User: The target is a bacterial TusA-related sulfurtransferase: MAVKFEQTGDGAYSLDVRGYSCPHPQMYTKKALEKMAAGDVLTLQFDNPSSGESILAMCESSGNELIDRADGSDGSTWKIQKA

The starting antibody Fv, with VH and VL each numbered sequentially, is: VH: EVQLVESGGGLIQPGGSLRLSCAASGLTVSENSFSWVRQAPGKGLEWVSVIFDEEIISYADSVKGRFTISRDNSKNTLYLQMNSLRAEDTAVYYCARLGQPIYSWGQGTLVTVSS VL: DIQMTQSPSSLSASVGDRVTITCQASQDVYKALNWYQQKPGKAPKLLIYDATSLQTGVPSRFSGSGSGTDFTFTISSLQPEDIATYYCQQAQNLPLTFGQGTRLEIK

Modelled complex:
Amino acid sequence: MAVKFEQTGDGAYSLDVRGYSCPHPQMYTKKALEKMAAGDVLTLQFDNPSSGESILAMCESSGNELIDRADGSDGSTWKIQKA
Amino acid sequence: EVQLVESGGGLIQPGGSLRLSCAASGLTVSENSFSWVRQAPGKGLEWVSVIFDEEIISYADSVKGRFTISRDNSKNTLYLQMNSLRAEDTAVYYCARLGQPIYSWGQGTLVTVSS
Amino acid sequence: DIQMTQSPSSLSASVGDRVTITCQASQDVYKALNWYQQKPGKAPKLLIYDATSLQTGVPSRFSGSGSGTDFTFTISSLQPEDIATYYCQQAQNLPLTFGQGTRLEIK
């Protein structure tokens, strides 16, 4: 299944990396954020529990901000604002 | 059933070129991520390259500028173009599937670089 | 680049023994750590992913633990078919890197 990165509105993007293990989710998230302008928001979906720690570390190191977080038993949906 | 079959290995002189192929069945190459991993005789595993898609490709420092990973989606095949080969590139080369719940490895193809 | 160091480089144990192999990363890899088994003359096989998760079809005597920089791979009761070299591999950052391997023999 291919990774799905889409623009969903003005300054809004989505990335679905459910079904993937490390390092896939953090690499695609990093790439998606690199394509976005400052202030744009990425809605990220992933379901590998270990990926959350890696993605959070990437956000902290790159200055991108985790602005919303919904974690459930079926996976997570996070919003990340491009710095 | 996922199957990865490497080919294209052989004996080559230093400075030569080879292209390795990894023919895939049971999966679609354009929808998956792949790595080349090599193992020199009697030695450990060494990562060579990864392709997640055409925009996210990376190489080990030891092969940067000499090796190119690519894929042909119409042939469902992954490639490793190896140029300017050196004796230290002598190894069995494996292709491996990444980024899915199941990692699959081919059986490997031997590349020997010797004068 | 993240260096991965395994200990020991080789070991010998008896059938039924508990076997422990450690892996240390030169920097934080969180839980992005995999373990592979390679039997002589064969391609590597994934056993453990994300530090602790058992790959489908892998016997329950294999386990992994740890996070951050220090990781442990355990065989709870060594079997004759476990003769192999074992590798850890970090999946946190590119380039992906392997430990140097641990060769396991049976007395």

Expert: The structures and binding effects here are model predictions, so experiments might show something different.

User: Can a variant with VH Gly99His and VL Ala91Gly out-bind the starting sequence?

Expert: No, it is predicted to fall short, so the start remains the parent sequence. There, VL Ala91 rests against target Cys22 and Pro23, while VH Gly99 grazes the surface near His24. The variant cannot be placed reliably, which leaves the cause open.

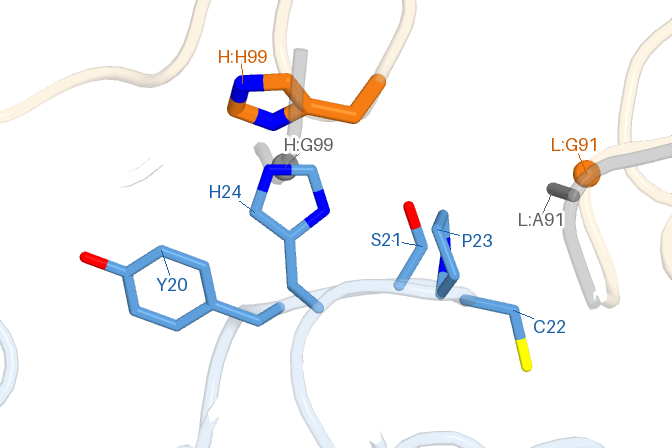
VL Ala91Gly and VH Gly99His, old side chains gray and new ones orange, beside target Tyr20 through His24 in blue. Dashes in these pictures mark polar contacts in a single prediction; a bond that most other predictions lack is treated as absent in the text.

User: Rate VH Leu98Phe, VH Gln100Ser and VL Gln92Leu together as positive, negative or null for affinity.

Expert: Positive, by prediction, and this becomes the parent sequence. VH Leu98 has no lasting contact, whereas Phe98 packs against target Pro23 and His24 and makes a backbone hydrogen bond to His24. VH Ser100 trades glutamine's contact with target Tyr20 for a hydrogen bond to the Ser21 backbone. VL Leu92 keeps the backbone bond to target Gln26 but loses the bond to Ser54. An aromatic ring plausibly suits proline and histidine neighbors, though no substitution is isolated.

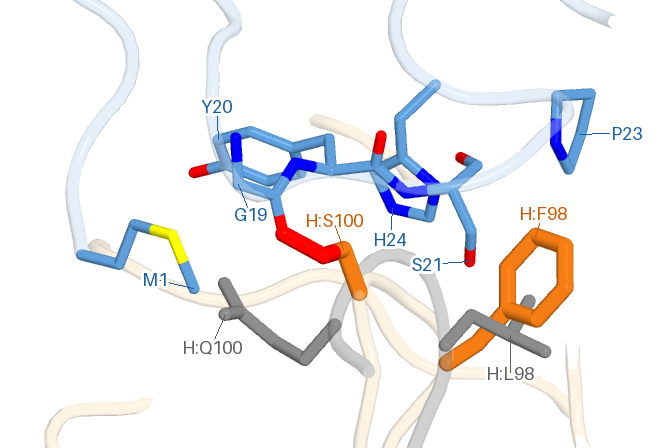
VH Gln100Ser and Leu98Phe near target Tyr20, Ser21, Pro23 and His24.

User: Is it true, as my colleague thinks, that VH Ser33Thr with VL Leu94Phe binds more poorly than the parent sequence?

Expert: Yes, the prediction agrees. VH Thr33 bonds to target His24 just as serine does, and VL Phe94 covers target Pro23 and Met27, where leucine only brushes Met27. However, VH Phe52 loses its contact with target Pro23 and its bond to Tyr28, and VL Leu92 loses its bond to Gln26. The added bulk may displace these neighbors.

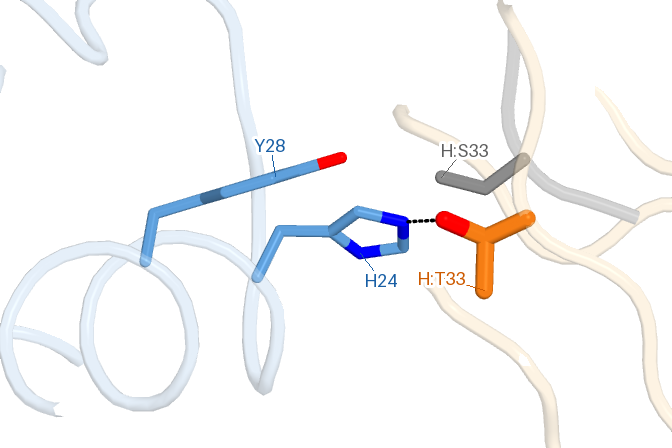
VH Ser33Thr with target His24 and Tyr28.

User: Tell me if VH Tyr103Glu with VL Ser53Asn compromises binding.

Expert: It doesn't; predicted binding strengthens, and both substitutions are carried forward. Neither position touches the target consistently before or after this step, and VH Phe52 loses its backbone bond to target Tyr28. The contacts do not explain the gain.

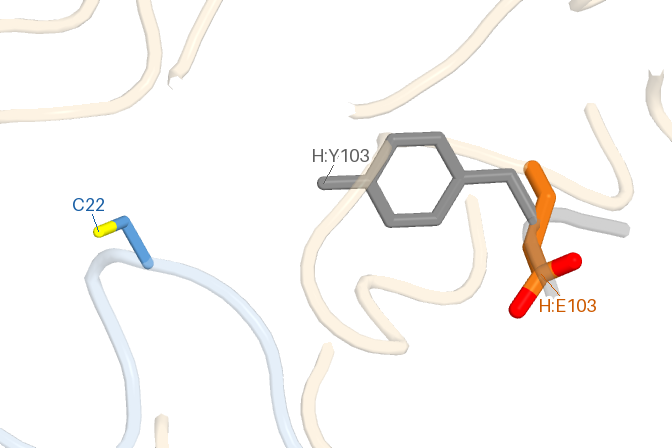
VH Tyr103Glu with target Cys22.

User: Is binding gained or reduced with VH Phe98Leu and Ser100His?

Expert: Sharply reduced, in the model. VH Leu98 only skims target His24, giving up the ring's packing against Pro23 and His24 along with the backbone bond. VH His100 bonds to target Ser21 through its own backbone but lacks serine's packing. This supports the value of VH Phe98 and Ser100 as a pair.

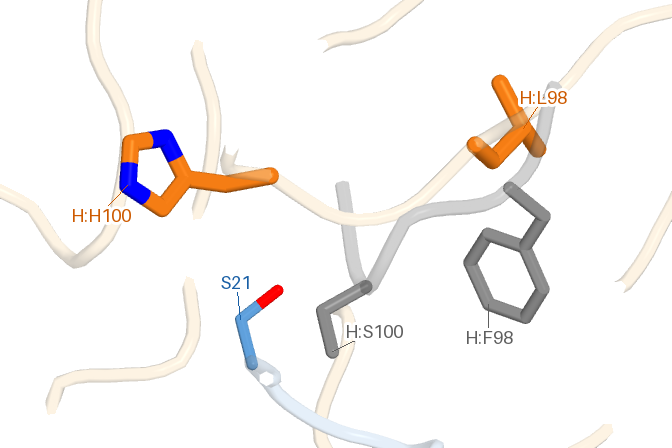
VH Ser100His and Phe98Leu near target Ser21, with the old binder laid onto the new pose.

User: Where does VH Phe52Ile with Ser100Thr stand relative to the parent sequence?

Expert: Behind it in predicted binding. VH Ile52 meets target His24, Met27 and Tyr28, as phenylalanine does, but VH Thr100 loses the hydrogen bond to Ser21. The bonds from VH Phe98 to target His24 and VL Asp50 to Ser21 also disappear. Threonine's extra methyl may fit poorly against this loop.

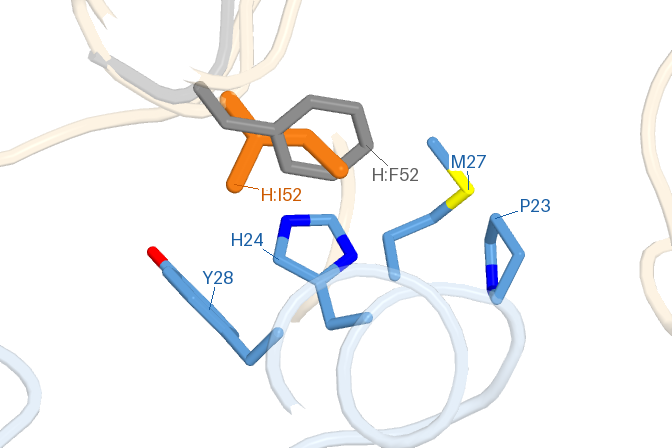
VH Phe52Ile with target Pro23, His24, Met27 and Tyr28.

User: Can VH Ile56Val with Ser100Glu out-bind the parent sequence?

Expert: No, it is predicted to fall far short. The smaller VH Val56 keeps target Met27 and Lys31 but no longer reaches Tyr28. VH Glu100 touches target Ser21 without serine's hydrogen bond, and the same VH Phe98 and VL Asp50 bonds vanish again. This suggests that a small serine accommodates the surrounding polar network.

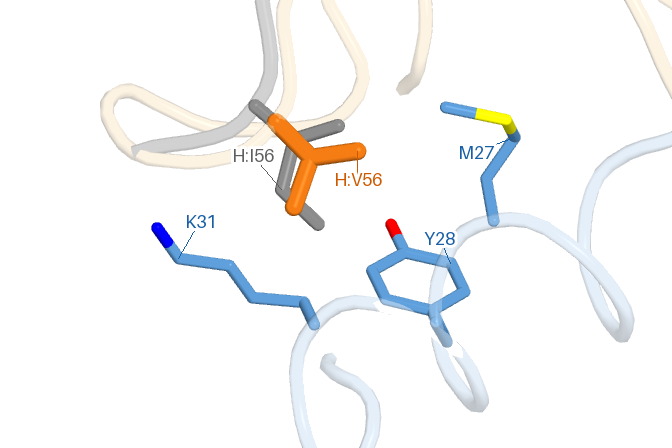
VH Ile56Val with target Met27, Tyr28 and Lys31.

User: Rate VH Gly99Val with VL Asp50Tyr as positive, negative or null.

Expert: Strongly negative for expected affinity. VL Asp50 hydrogen-bonds to target Ser21 and Asn48; tyrosine instead bonds to and leans on target Ser50, which VL Tyr30 stops touching. VH Val99, like glycine, makes only glancing contact. Either the lost aspartate bonds or a less flexible VH loop could be responsible.

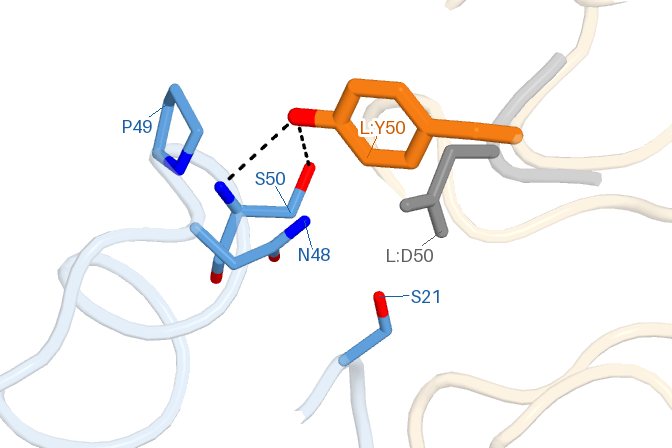
VL Asp50Tyr with target Ser21, Asn48, Pro49 and Ser50.

User: My colleague expects weaker binding from VH Asp53Phe, Glu55Trp and Ile56Val together. Is that so?

Expert: Yes, modelled binding is weaker. VH Phe53 gains packing against target Ala2, Val3, Tyr20 and Tyr28, and VH Trp55 against Phe5, Tyr28, Lys31 and Ala32. But the VH Glu55 salt bridge to target Lys35 goes, VH Val56 retains only Lys31, and VH Ser33 loses its bond to His24. The extra aromatic surface apparently fails to repay those losses.

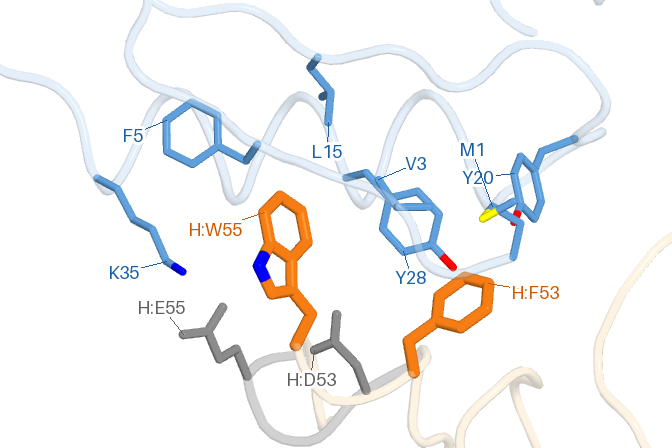
VH Glu55Trp and Asp53Phe near target Val3, Phe5, Tyr20, Tyr28 and Lys35, with the old binder laid onto the new pose.

User: Tell me if VH Glu55Leu with VL Ala32Asn compromises binding.

Expert: Yes, severely, according to the prediction. Leucine cannot reproduce the VH Glu55 salt bridge to target Lys35, and asparagine puts a larger, polar group where VL Ala32 sits against Cys22. Both explanations are tentative, because the variant has no dependable bound structure.

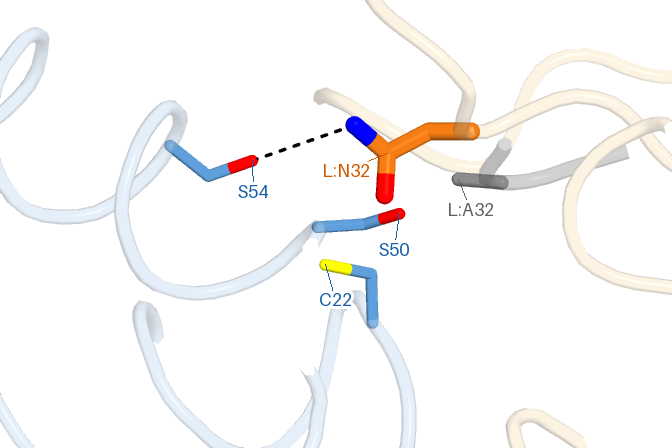
VL Ala32Asn with target Cys22, Ser50 and Ser54.

User: Is binding gained or reduced with VL Tyr30Asp and Leu92Val?

Expert: Greatly reduced, as computed. VL Tyr30 lies against target Ser50 and Glu53, while aspartate keeps only Ser50 and may be repelled by the glutamate. VL Val92 makes only faint contacts and loses leucine's backbone bond to target Gln26.

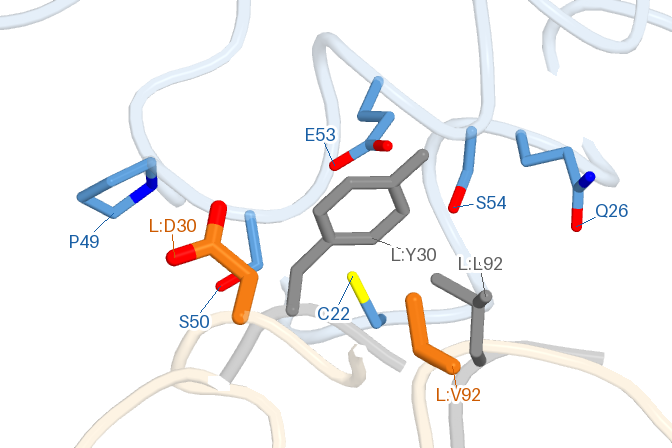
VL Leu92Val and Tyr30Asp with target Cys22, Gln26, Ser50, Glu53 and Ser54.

User: Where does VH Glu55Asp with VL Pro95Thr stand?

Expert: About level in predicted binding, so the parent sequence stays. The pose shifts, and salt bridges from VH Asp55 and Asp53 to target Lys31 replace the one to Lys35, perhaps offsetting contacts lost elsewhere. Neither residue at VL 95 engages the target steadily.

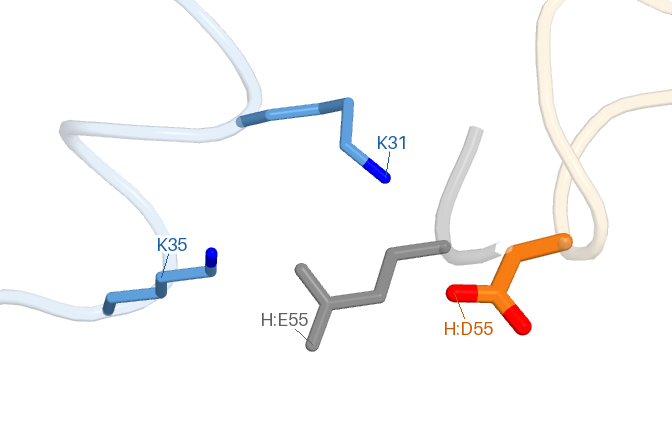
VH Glu55Asp with target Lys31 and Lys35.

User: Can VH Ile56Leu with VL Leu92His and Asn93Arg out-bind the parent sequence?

Expert: No, its modelled binding is far weaker. VL His92 adds a hydrogen bond to target Ser54, but VL Arg93 finds no stable partner where asparagine grazes that serine. VH Leu56 keeps target Met27 while losing Tyr28 and Lys31, and VH Phe98 comes off Pro23. Isoleucine's shape may matter, although this step cannot separate the substitutions.

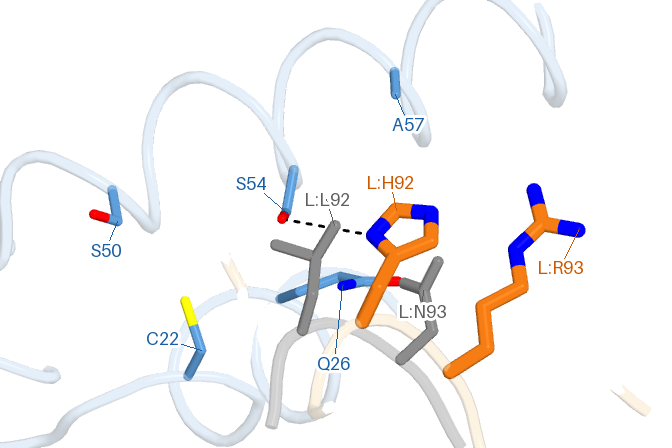
VL Leu92His and Asn93Arg with target Gln26, Ser50, Ser54 and Ala57.

User: Rate VH Phe52Tyr with VL Asp50Trp as positive, negative or null.

Expert: Negative, by a wide predicted margin. Tyrosine adds a hydroxyl where VH Phe52 nestles among target His24, Met27 and Tyr28, and bulky tryptophan replaces the VL carboxylate that bonds to target Ser21 and Asn48. Crowding is plausible, but the variant's placement is too uncertain to confirm it.

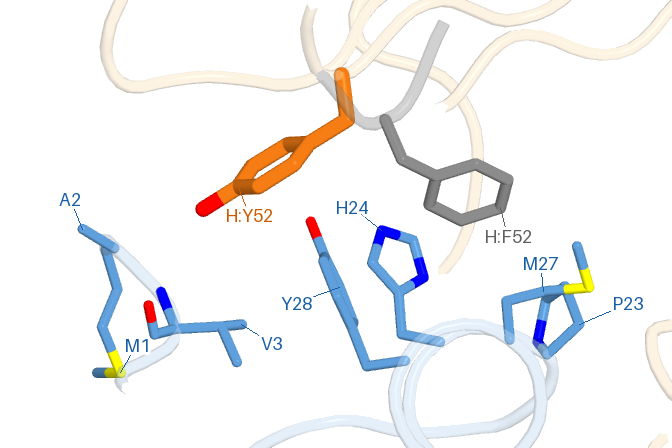
VH Phe52Tyr near target Pro23, His24, Met27 and Tyr28, with the variant laid onto the earlier pose.

User: Does VL Gln55His with Leu94Ile bind more poorly, as my colleague thinks?

Expert: No, it is predicted to bind more strongly and becomes the parent sequence. VL Leu94 contacts target Met27, whereas isoleucine, branching closer to the backbone, contacts Pro23. VL 55 has no persistent contact either way. The repacking might help, but the gain belongs to the pair.

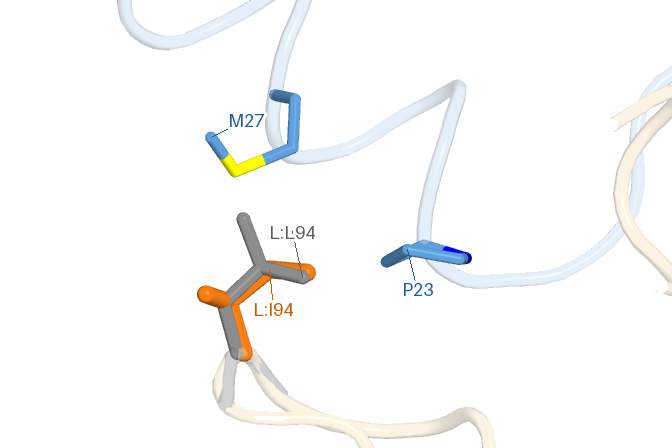
VL Leu94Ile with target Pro23 and Met27.

User: Tell me if VH Phe52Ile with VL Leu92Tyr compromises binding.

Expert: Yes, computed binding suffers. VH Ile52 lacks phenylalanine's contact with target Pro23 and its backbone bond to Tyr28. VL Tyr92 leans on target Ser54 and gives up the bond to Gln26, though VL Asn93 makes one instead. Both steps containing VH Ile52 lose ground, hinting that the ring fits better.

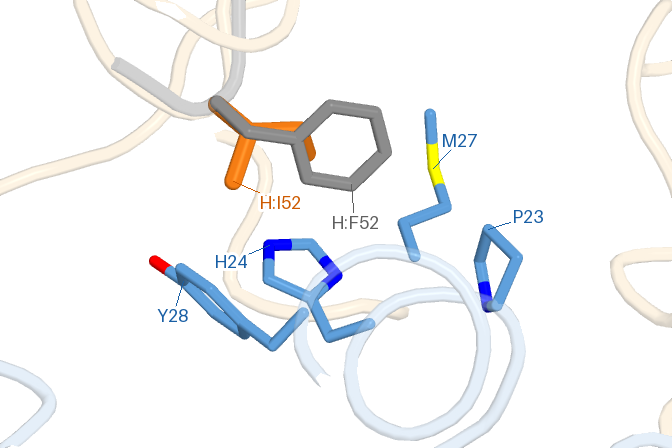
VH Phe52Ile beside target Pro23, His24, Met27 and Tyr28.

User: Is binding gained or reduced with VL Tyr30Phe and Ile94Leu?

Expert: Neither; predicted binding is about unchanged, and the parent sequence stays. VL Phe30 keeps tyrosine's contacts with target Ser50 and Glu53, so the hydroxyl seems dispensable. VL Leu94 returns from target Pro23 to Met27, and the tie cautions against crediting isoleucine alone for the earlier gain.

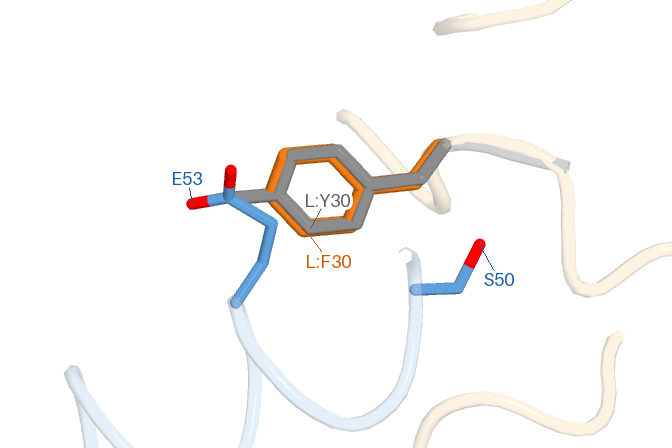
VL Tyr30Phe with target Ser50 and Glu53.

User: Which design is best overall, and what does this target want?

Expert: The best predicted design is: VH: EVQLVESGGGLIQPGGSLRLSCAASGLTVSENSFSWVRQAPGKGLEWVSVIFDEEIISYADSVKGRFTISRDNSKNTLYLQMNSLRAEDTAVYYCARFGSPIESWGQGTLVTVSS VL: DIQMTQSPSSLSASVGDRVTITCQASQDVYKALNWYQQKPGKAPKLLIYDATNLHTGVPSRFSGSGSGTDFTFTISSLQPEDIATYYCQQALNIPLTFGQGTRLEIK

It carries VH Leu98Phe, Gln100Ser and Tyr103Glu with VL Ser53Asn, Gln55His, Gln92Leu and Leu94Ile. Its expected binding is far better than the start's, with moderate confidence in the modelled interface.

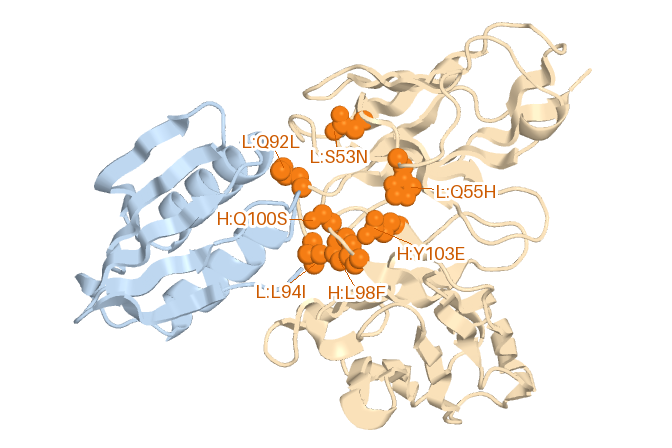
The whole final complex, target pale blue and binder pale orange, with side chains that differ from the start as orange spheres.

The predictions favor phenylalanines at VH 52 and 98 around target Pro23 and His24, with VH Ile56 spanning target Met27, Tyr28 and Lys31. They favor compact hydrogen-bonding residues, VH Ser33, VH Ser100 and VL Asp50, beside target Ser21 and His24, and an acid at VH 55 facing Lys31 or Lys35. In VL, they also favor an aromatic ring at 30, alanines at 32 and 91, leucine at 92 with its backbone bond to target Gln26, and isoleucine or leucine at 94.

They disfavor enlarging VH Gly99 or Ser100, replacing the acids at VH 55 or VL 50 with hydrophobic or aromatic groups, and placing negative charge beside target Glu53. Because every step combines substitutions, each preference remains an inference.